Antibody Fv variants against a Rhodospirillales histidine kinase

The target is a histidine kinase from Rhodospirillales, possibly a single domain of it: MTRILLSSANPSGKRTEEILSEIRSDLLVRMVGYGQDPRREMRAILDNNVRILGLLTEAIRLAEENSRVLDQG

The starting antibody Fv, numbered sequentially along each chain, is: VH: EVQLVESGGGLVQPGRSLRLSCAASGFTFDDYFMNWVRQAPGKGLEWVSGITSKSDFISYADSVQGRFTISRDNGKNSLYLQMNSLRAEDTALYFCAKTEGFFGFLGGMDVWGQGTMVTVSS VL: QSELTQPRSVSGSPGQSVTISCTGSSSNIGAGVNVHWYQQHPGKAPKLLISGNSNRPSGVPDRFSGSKSGNTASLTISGLQAEDEADYYCQSLLTRNVVHVFGTGTDVTVL

Computed backbone of the complex, before any changes:
């Protein structure tokens, strides 16, 4: 089974904050297409995605803090 | 009909704090994302901060991160900017701006106030 | 530096066309996010002129048009009129940090 995260066992992996940041960026770009759809139910999807962006941002902040601690030593 | 009116600007010394307010009328305030945008005298526009309808996502320009706090009170149709540790570089006309509806924070800023002037000087 | 670069000034005679470029990168305009345009007359608040790359809000004359290609967005003013003399700003989202960025601004002069 292939691990995703960077570790001594997976030196080609990515940091948690890198993966989450890529997902957040891709979601933002996808939301552009959703905003062009006039259907009423697309507003609920956009509202959910705004909340997802917020949750991702908090997860990224926490992952960056962990990385800063681990890099120090 | 749709109006945004900023207040709370003034002259302050570096290192001090100031709180800006923006009163909204003529639309359903809770439905829209809101922004602060500033413009130093003779300079261009600089986005400062934005907040979603339910305050569940907030972002800041790097130049103000950690010093400024955006907030809203949907019960009072009001947007706020708490500005701490003010610097001379924060001197600007501060605008409140509403994001257009269906696009959320990806939309343009379709309604602007007249601005409130903040001067940070010794 | 601003991540969205515009020419400092552009000029044209009444009735002519001018085009304002807004150059970003693959990290913003090139990533597929929308570009918005604003007009600002002296002493006034900005006004949304073009939203979503090419959409004109109600009340904006059809002589204003927007387009986007690659890393560059463009605003074209055809049939230039005296009241078009103003500053113009593009604006987009920087997806890496989820922050809005305005372009450097362009002063349009009508000769």
């Amino acid at each position: 089974m292939t691990r995703i995260l960077l570790s001594s066992a997976n030196p080609s992996g990515k940091r948690t904050e890198e993966i989450l940041s890529e997902i957040r960026s891709d979601l933002l770009v996808r939301m552009v297409g959703y905003g062009q759809d006039p259907r009423r139910e697309m507003r609920a999807i956009l509202d959910n995605n705004v909340r997802i962006l917020g949750l991702l941002t908090e997860a990224i902040r926490l992952a960056e803090e962990n990385s800063r601690v681990l890099d120090q030593g | 009909e749709v109006q945004l009116v900023e207040s709370g600007g003034g002259l302050v010394q570096p290192g001090r704090s100031l709180r800006l307010s923006c009163a909204a009328s003529g639309f359903t305030f809770d439905d829209y994302f809101m922004n602060w945008v500033r413009q130093a005298p003779g300079k261009g526009l600089e986005w400062v901060s934005g907040i979603t309808s339910k305050s569940d996502f907030i972002s800041y320009a790097d130049s103000v991160q950690g010093r400024f706090t955006i907030s809203r009170d949907n019960g009072k149709n009001s947007l706020y900017l708490q500005m701490n540790s003010l610097r001379a570089e924060d001197t600007a006309l501060y605008f409140c701006a509403k994001t257009e509806g269906f696009f959320g924070f990806l939309g343009g800023m379709d309604v602007w106030g007249q601005g409130t002037m903040v001067t940070v000087s010794s | 530096q601003s991540e969205l670069t515009q020419p400092r000034s552009v000029s044209g005679s009444p009735g002519q066309s001018v085009t304002i470029s807004c150059t970003g990168s693959s990290s913003n305009i090139g990533a597929g996010v929308n570009v918005h345009w604003y007009q600002q007359h002296p002493g006034k608040a900005p006004k949304l002129l073009i939203s979503g790359n090419s959409n004109r809000p109600s009340g904006v004359p059809d002589r204003f048009s927007g387009s986007k290609s690659g890393n560059t967005a463009s605003l074209t003013i055809s049939g230039l009129q005296a009241e078009d003399e103003a500053d113009y700003y593009c604006q987009s989202l920087l997806t890496r940090n989820v922050v809005h960025v305005f372009g450097t601004g362009t002063d349009v002069t009508v000769l």

All structures and effects described here are predictions from a structural model, plausible but untested by experiment.

The first mutant combines heavy-chain Thr52Ile in CDR-H2 with light-chain Ala31Trp in CDR-L1. In the starting design, which serves as the template, Thr52 rests against target Val50 and Ala31 only grazes target Val29. Should the binder carry both edits, its affinity for the target is predicted to fall. The mutant cannot be placed on the target with confidence, so its contacts offer no explanation. Both edits add bulk and either could crowd the interface, but their effects cannot be separated. Neither is kept.

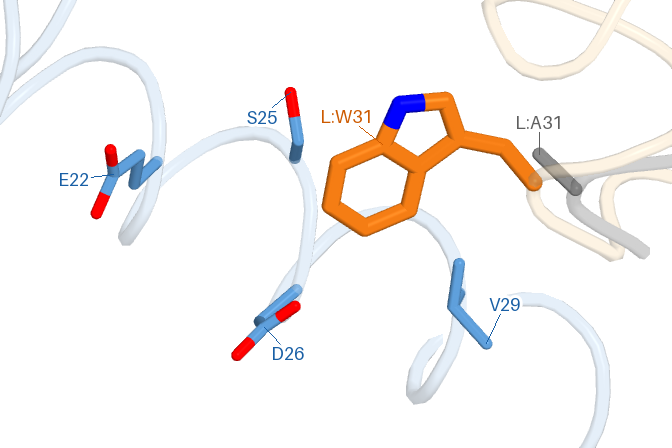
Light-chain Ala31Trp is shown with the old side chain in gray, the new one in orange, and target Glu22, Ser25, Asp26 and Val29 in blue. The close-ups each come from a single predicted structure, whose polar contacts are dashed; the text follows the consensus of the predictions, so the two can differ.

Light-chain Val33Leu lengthens a CDR-L1 side chain that lightly brushes target Val29 and Val32. With this edit, the predicted affinity stays about where it was. The leucine makes firmer contact with target Val29, but a little more nonpolar contact at this spot seems to be worth little. The template keeps its valine.

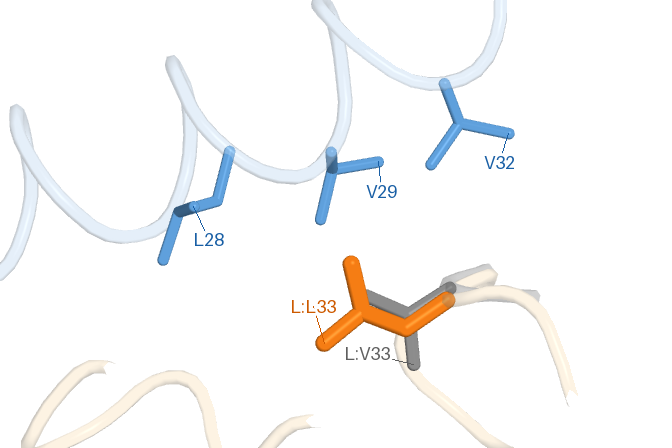
Light-chain Val33Leu is shown beside target Leu28, Val29 and Val32.

Heavy-chain Phe103Arg puts a positive charge in CDR-H3, in place of a ring that lies against target Gly35. The Phe103Arg variant shows better predicted binding. The arginine forms a salt bridge with target Asp47, while heavy-chain Phe33, Phe57 and Leu106 lose their contacts with target Val50, Thr57 and Met31, respectively. Glycine offers a ring little surface, and pairing with a carboxylate probably brings enough to outweigh the lost packing. This mutant becomes the template.

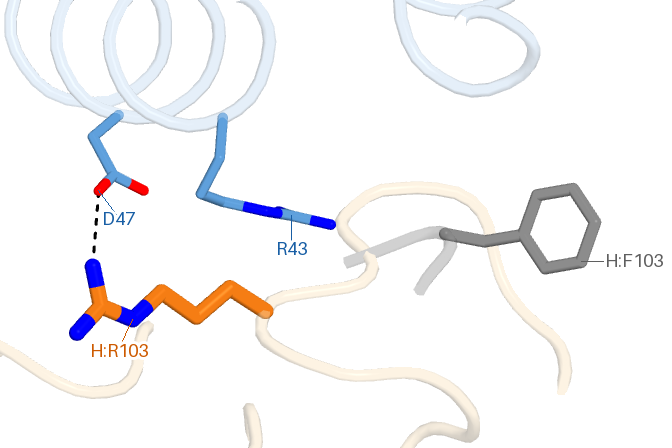
Heavy-chain Phe103Arg is shown with target Arg43 and Asp47, the old binder overlaid on the new pose.

Heavy-chain Phe102Glu changes the neighboring CDR-H3 residue, whose ring leans on target Arg43. Against the target, the Phe102Glu form is expected to perform on a par with the template. Although glutamate could in principle pair with arginine, it finds no lasting contact with the target, and heavy-chain Arg103 now sits near the like charge of target Arg43. The ring appears dispensable, and a nearby opposite charge does not guarantee a salt bridge. The edit is set aside.

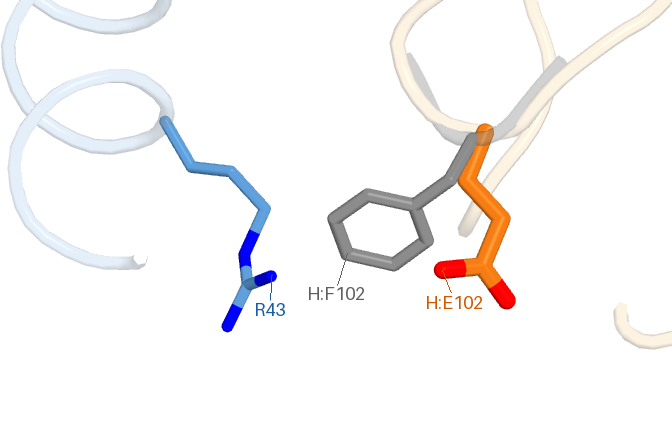
Heavy-chain Phe102Glu is shown with target Arg43.

The next mutant pairs heavy-chain Phe57Ile in CDR-H2 with light-chain Leu93Val in CDR-L3. Phe57 covers target Leu53 and Gly54, and Leu93 meets target Leu28. Should the binder carry these edits, its affinity is expected to drop. Ile57 holds the same partners, but Val93 no longer reaches the target, and light-chain Val98 also loses target Leu28. The heavy chain gains a salt bridge from Asp31 to target Arg43 and contacts from Phe33 and Asp56 to target Val50, evidently without making up the difference. Uncovering target Leu28 is a plausible cause, though neither edit is tested alone. The template is unchanged.

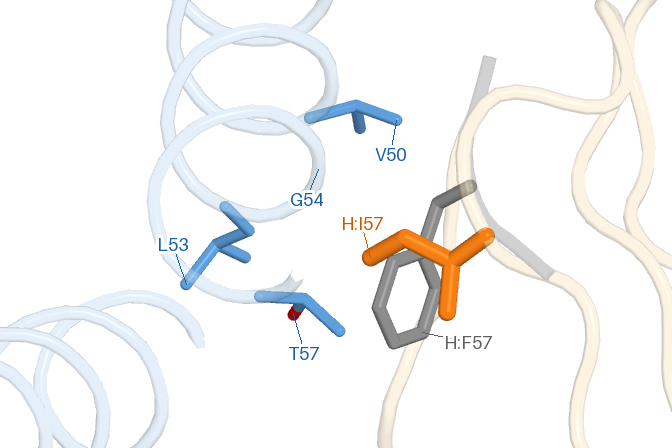
Heavy-chain Phe57Ile is shown with target Val50, Leu53, Gly54 and Thr57.

Heavy-chain Asp56Ser removes a negative charge from CDR-H2, at a residue in glancing contact with target Val50, Arg51 and Gly54. With Asp56Ser, the computed affinity falls. The serine skims the same residues, while heavy-chain Phe33 regains target Val50 and light-chain Thr95 slips off target Leu28. The local contacts do not explain the decline, although the aspartate may supply a longer-range attraction to target Arg51 that serine cannot. Asp56 stays.

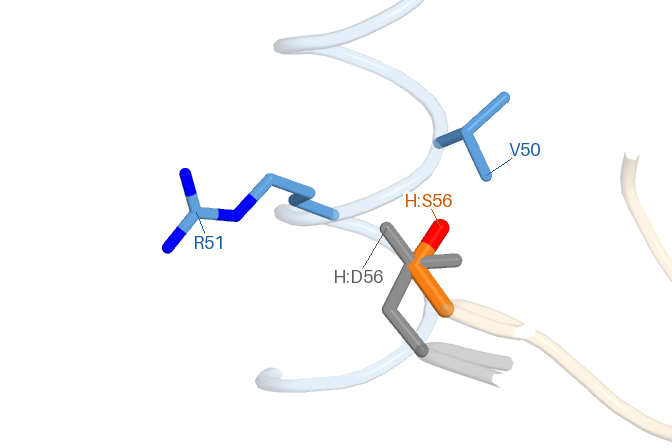
Heavy-chain Asp56Ser is shown near target Val50 and Arg51.

Heavy-chain Thr52Ser takes a methyl group from the CDR-H2 residue that rests against target Val50, leaving its hydroxyl. The Thr52Ser variant shows stronger binding in the model. The serine makes only faint contact with target Val50, and heavy-chain Leu106 recovers its contact with target Met31. A smaller residue here may let the surrounding loops settle more comfortably onto the target helices. The edit joins Phe103Arg in the template.

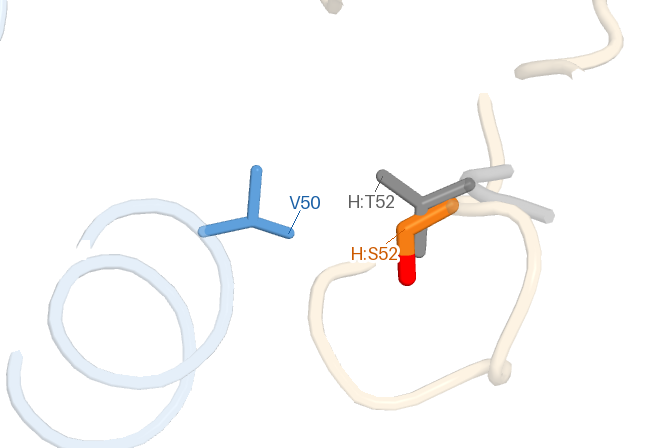
Heavy-chain Thr52Ser is shown with target Val50.

Heavy-chain Ser52Leu replaces that serine, just within reach of target Val50, with a larger nonpolar side chain. Against the target, the Ser52Leu form is predicted to perform far worse than the template. The leucine gets no better hold on target Val50. Meanwhile heavy-chain Lys54 loses a salt bridge to target Asp47, and heavy-chain Phe57 comes away from target Gly54. Bulk at position 52 probably displaces the rest of CDR-H2, a reading that fits both the advantage of serine over threonine and the decline of the mutant containing isoleucine. Ser52 is retained.

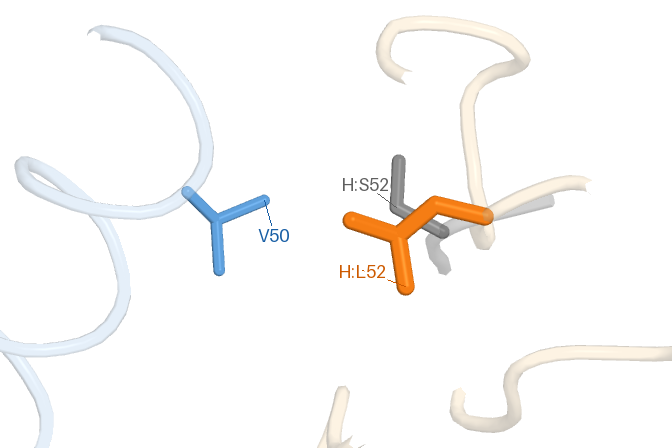
Heavy-chain Ser52Leu is shown with target Val50.

Light-chain Val33Leu is now made on the updated template, where the valine only grazes target Val32. Should the binder carry this edit, its modelled affinity will hold roughly steady. The leucine has the same marginal contact with target Val32. Similar results on two templates suggest that this position hardly distinguishes the two side chains, and valine remains.

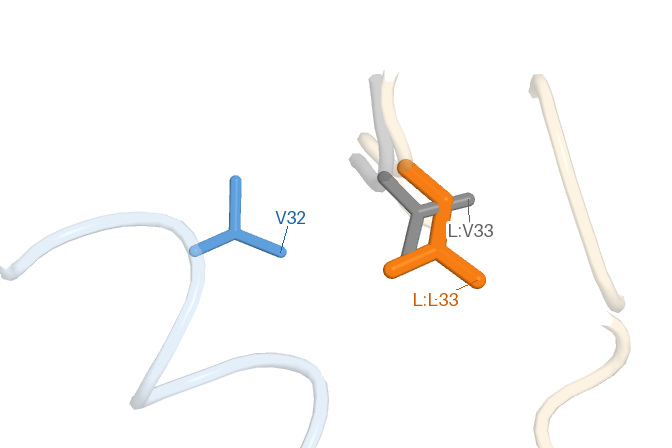
Light-chain Val33Leu is shown beside target Val32.

Heavy-chain Phe57Leu exchanges the ring over target Leu53 and Gly54 for a branched aliphatic group. With Phe57Leu, the predicted affinity is essentially level. The leucine keeps both contacts and also reaches target Val50. This patch seems to accept nonpolar cover without needing a ring, consistent with the contacts that isoleucine preserves in the earlier paired mutant. The template keeps Phe57.

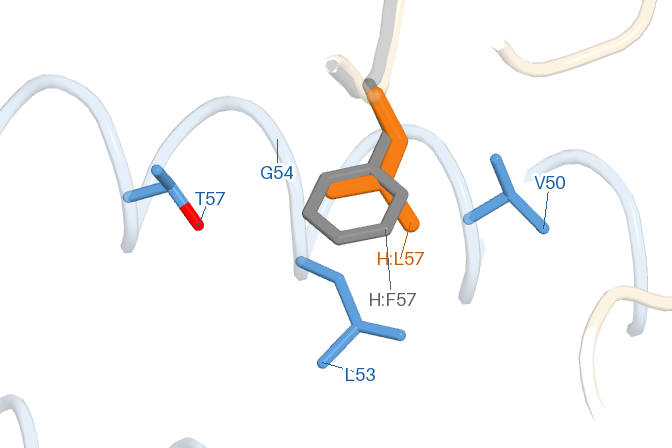
Heavy-chain Phe57Leu is shown with target Val50, Leu53, Gly54 and Thr57.

Heavy-chain Ile58Tyr enlarges the adjacent CDR-H2 residue, which has only a slight contact with target Thr57. The Ile58Tyr variant shows about the same predicted binding. The tyrosine makes no consistent contact with the target, so its ring and hydroxyl probably lie outside the useful interface. It is not carried forward.

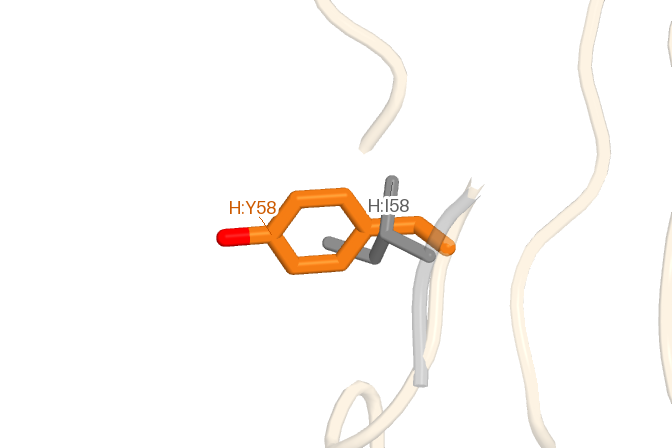
Heavy-chain Ile58Tyr is shown, with no target residue close enough to be drawn.

Light-chain Arg96Ser removes a long, charged side chain from a CDR-L3 residue that has a backbone hydrogen bond with target Arg24. Against the target, the Arg96Ser form is computed to do about as well as the template. The hydrogen bond persists with serine, which suggests that the path of the loop matters more here than the side chain. Arg96 stays in place.

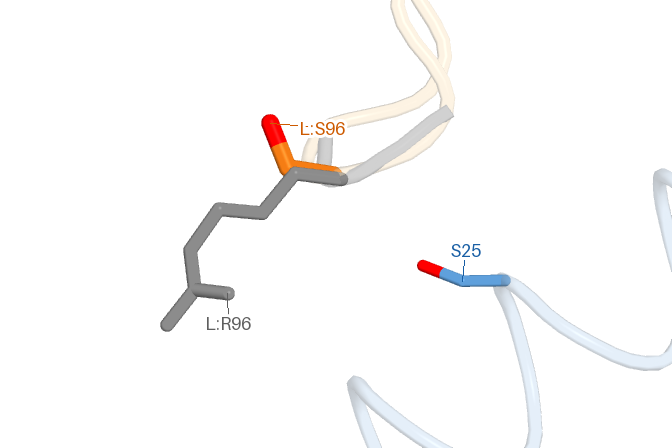
Light-chain Arg96Ser is shown near target Ser25.

Heavy-chain Phe102Leu replaces the CDR-H3 ring on target Arg43 with a smaller nonpolar group. Should the binder carry Phe102Leu, its affinity is expected to hold steady. The leucine lies against target Arg43 as the ring does. Since phenylalanine, leucine and glutamate all fare similarly, this contact probably contributes little. The template is left as it is.

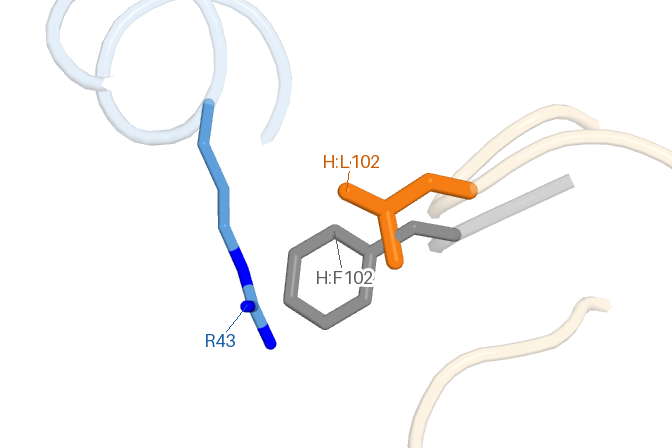
Heavy-chain Phe102Leu is shown with target Arg43.

Heavy-chain Ile58Thr puts a smaller, polar residue where isoleucine brushes target Thr57. With Ile58Thr, the modelled affinity stays about where it was. Like tyrosine, threonine has no stable contact with the target, supporting the view that this position is peripheral. Isoleucine is retained.

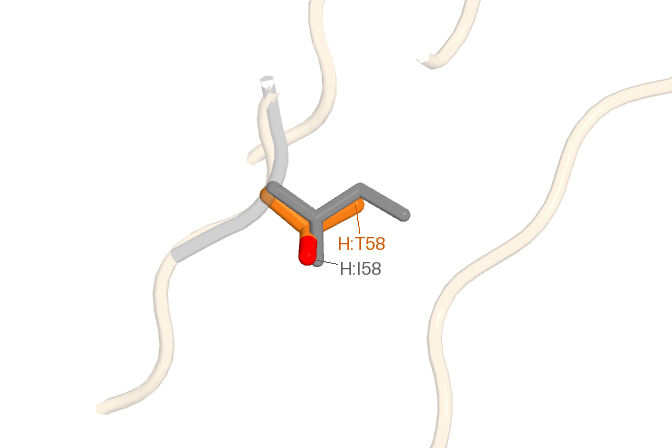
Heavy-chain Ile58Thr is shown, with no target residue near enough to appear.

Another mutant combines heavy-chain Phe105Leu in CDR-H3 with light-chain Leu94Asp in CDR-L3. In the template, Phe105 sits against target Leu28, while Leu94 has no regular partner on the target. The variant with both edits shows better predicted binding. Leu105 touches both target Leu28 and Leu53, and Asp94 remains out of steady contact. Leucine may fit between the two target leucines more easily than a rigid ring does. The aspartate could also act through loop shape or overall charge, so neither edit can take the credit alone. Both enter the template.

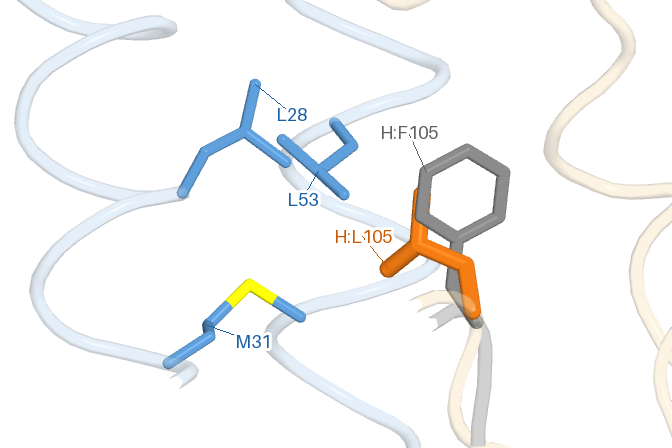
Heavy-chain Phe105Leu is shown with target Leu28, Met31 and Leu53.

The best design of the series carries heavy-chain Thr52Ser, Phe103Arg and Phe105Leu together with light-chain Leu94Asp. It is predicted to bind far better than the starting design, with moderate confidence in the modelled interface. Its sequence is: VH: EVQLVESGGGLVQPGRSLRLSCAASGFTFDDYFMNWVRQAPGKGLEWVSGISSKSDFISYADSVQGRFTISRDNGKNSLYLQMNSLRAEDTALYFCAKTEGFRGLLGGMDVWGQGTMVTVSS VL: QSELTQPRSVSGSPGQSVTISCTGSSSNIGAGVNVHWYQQHPGKAPKLLISGNSNRPSGVPDRFSGSKSGNTASLTISGLQAEDEADYYCQSLDTRNVVHVFGTGTDVTVL

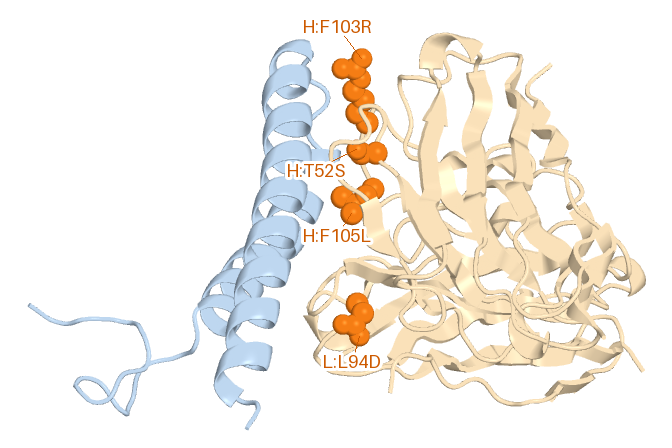
The whole final complex is shown with the target in pale blue, the binder in pale orange, and the side chains that differ from the start as orange spheres.

The predictions favor a binder that covers the nonpolar surface of the target helices. Target Leu28 is surrounded by heavy-chain Leu105 and light-chain Leu93, Thr95 and Val98. On the heavy chain, Leu105 also reaches target Leu53, Leu106 covers target Met31 and Val32, Phe33 meets target Val50, and position 57 covers target Leu53 and Gly54 with either phenylalanine or leucine. Leucine at heavy-chain 105 is supported only in company with aspartate at light-chain 94.

They also favor complementary charges beside that surface: heavy-chain Arg103 and Lys54 paired with target Asp47, and heavy-chain Asp56 next to target Arg51. Heavy-chain position 52 does best when small, with serine the best of the residues tried. Heavy-chain positions 58 and 102 and light-chain positions 33 and 96 tolerate the substitutions tested but show no predicted gain. The changes to avoid are bulk at heavy-chain 52, serine in place of the acid at heavy-chain 56, and the pairing of heavy-chain Phe57Ile with light-chain Leu93Val, which leaves target Leu28 less well covered.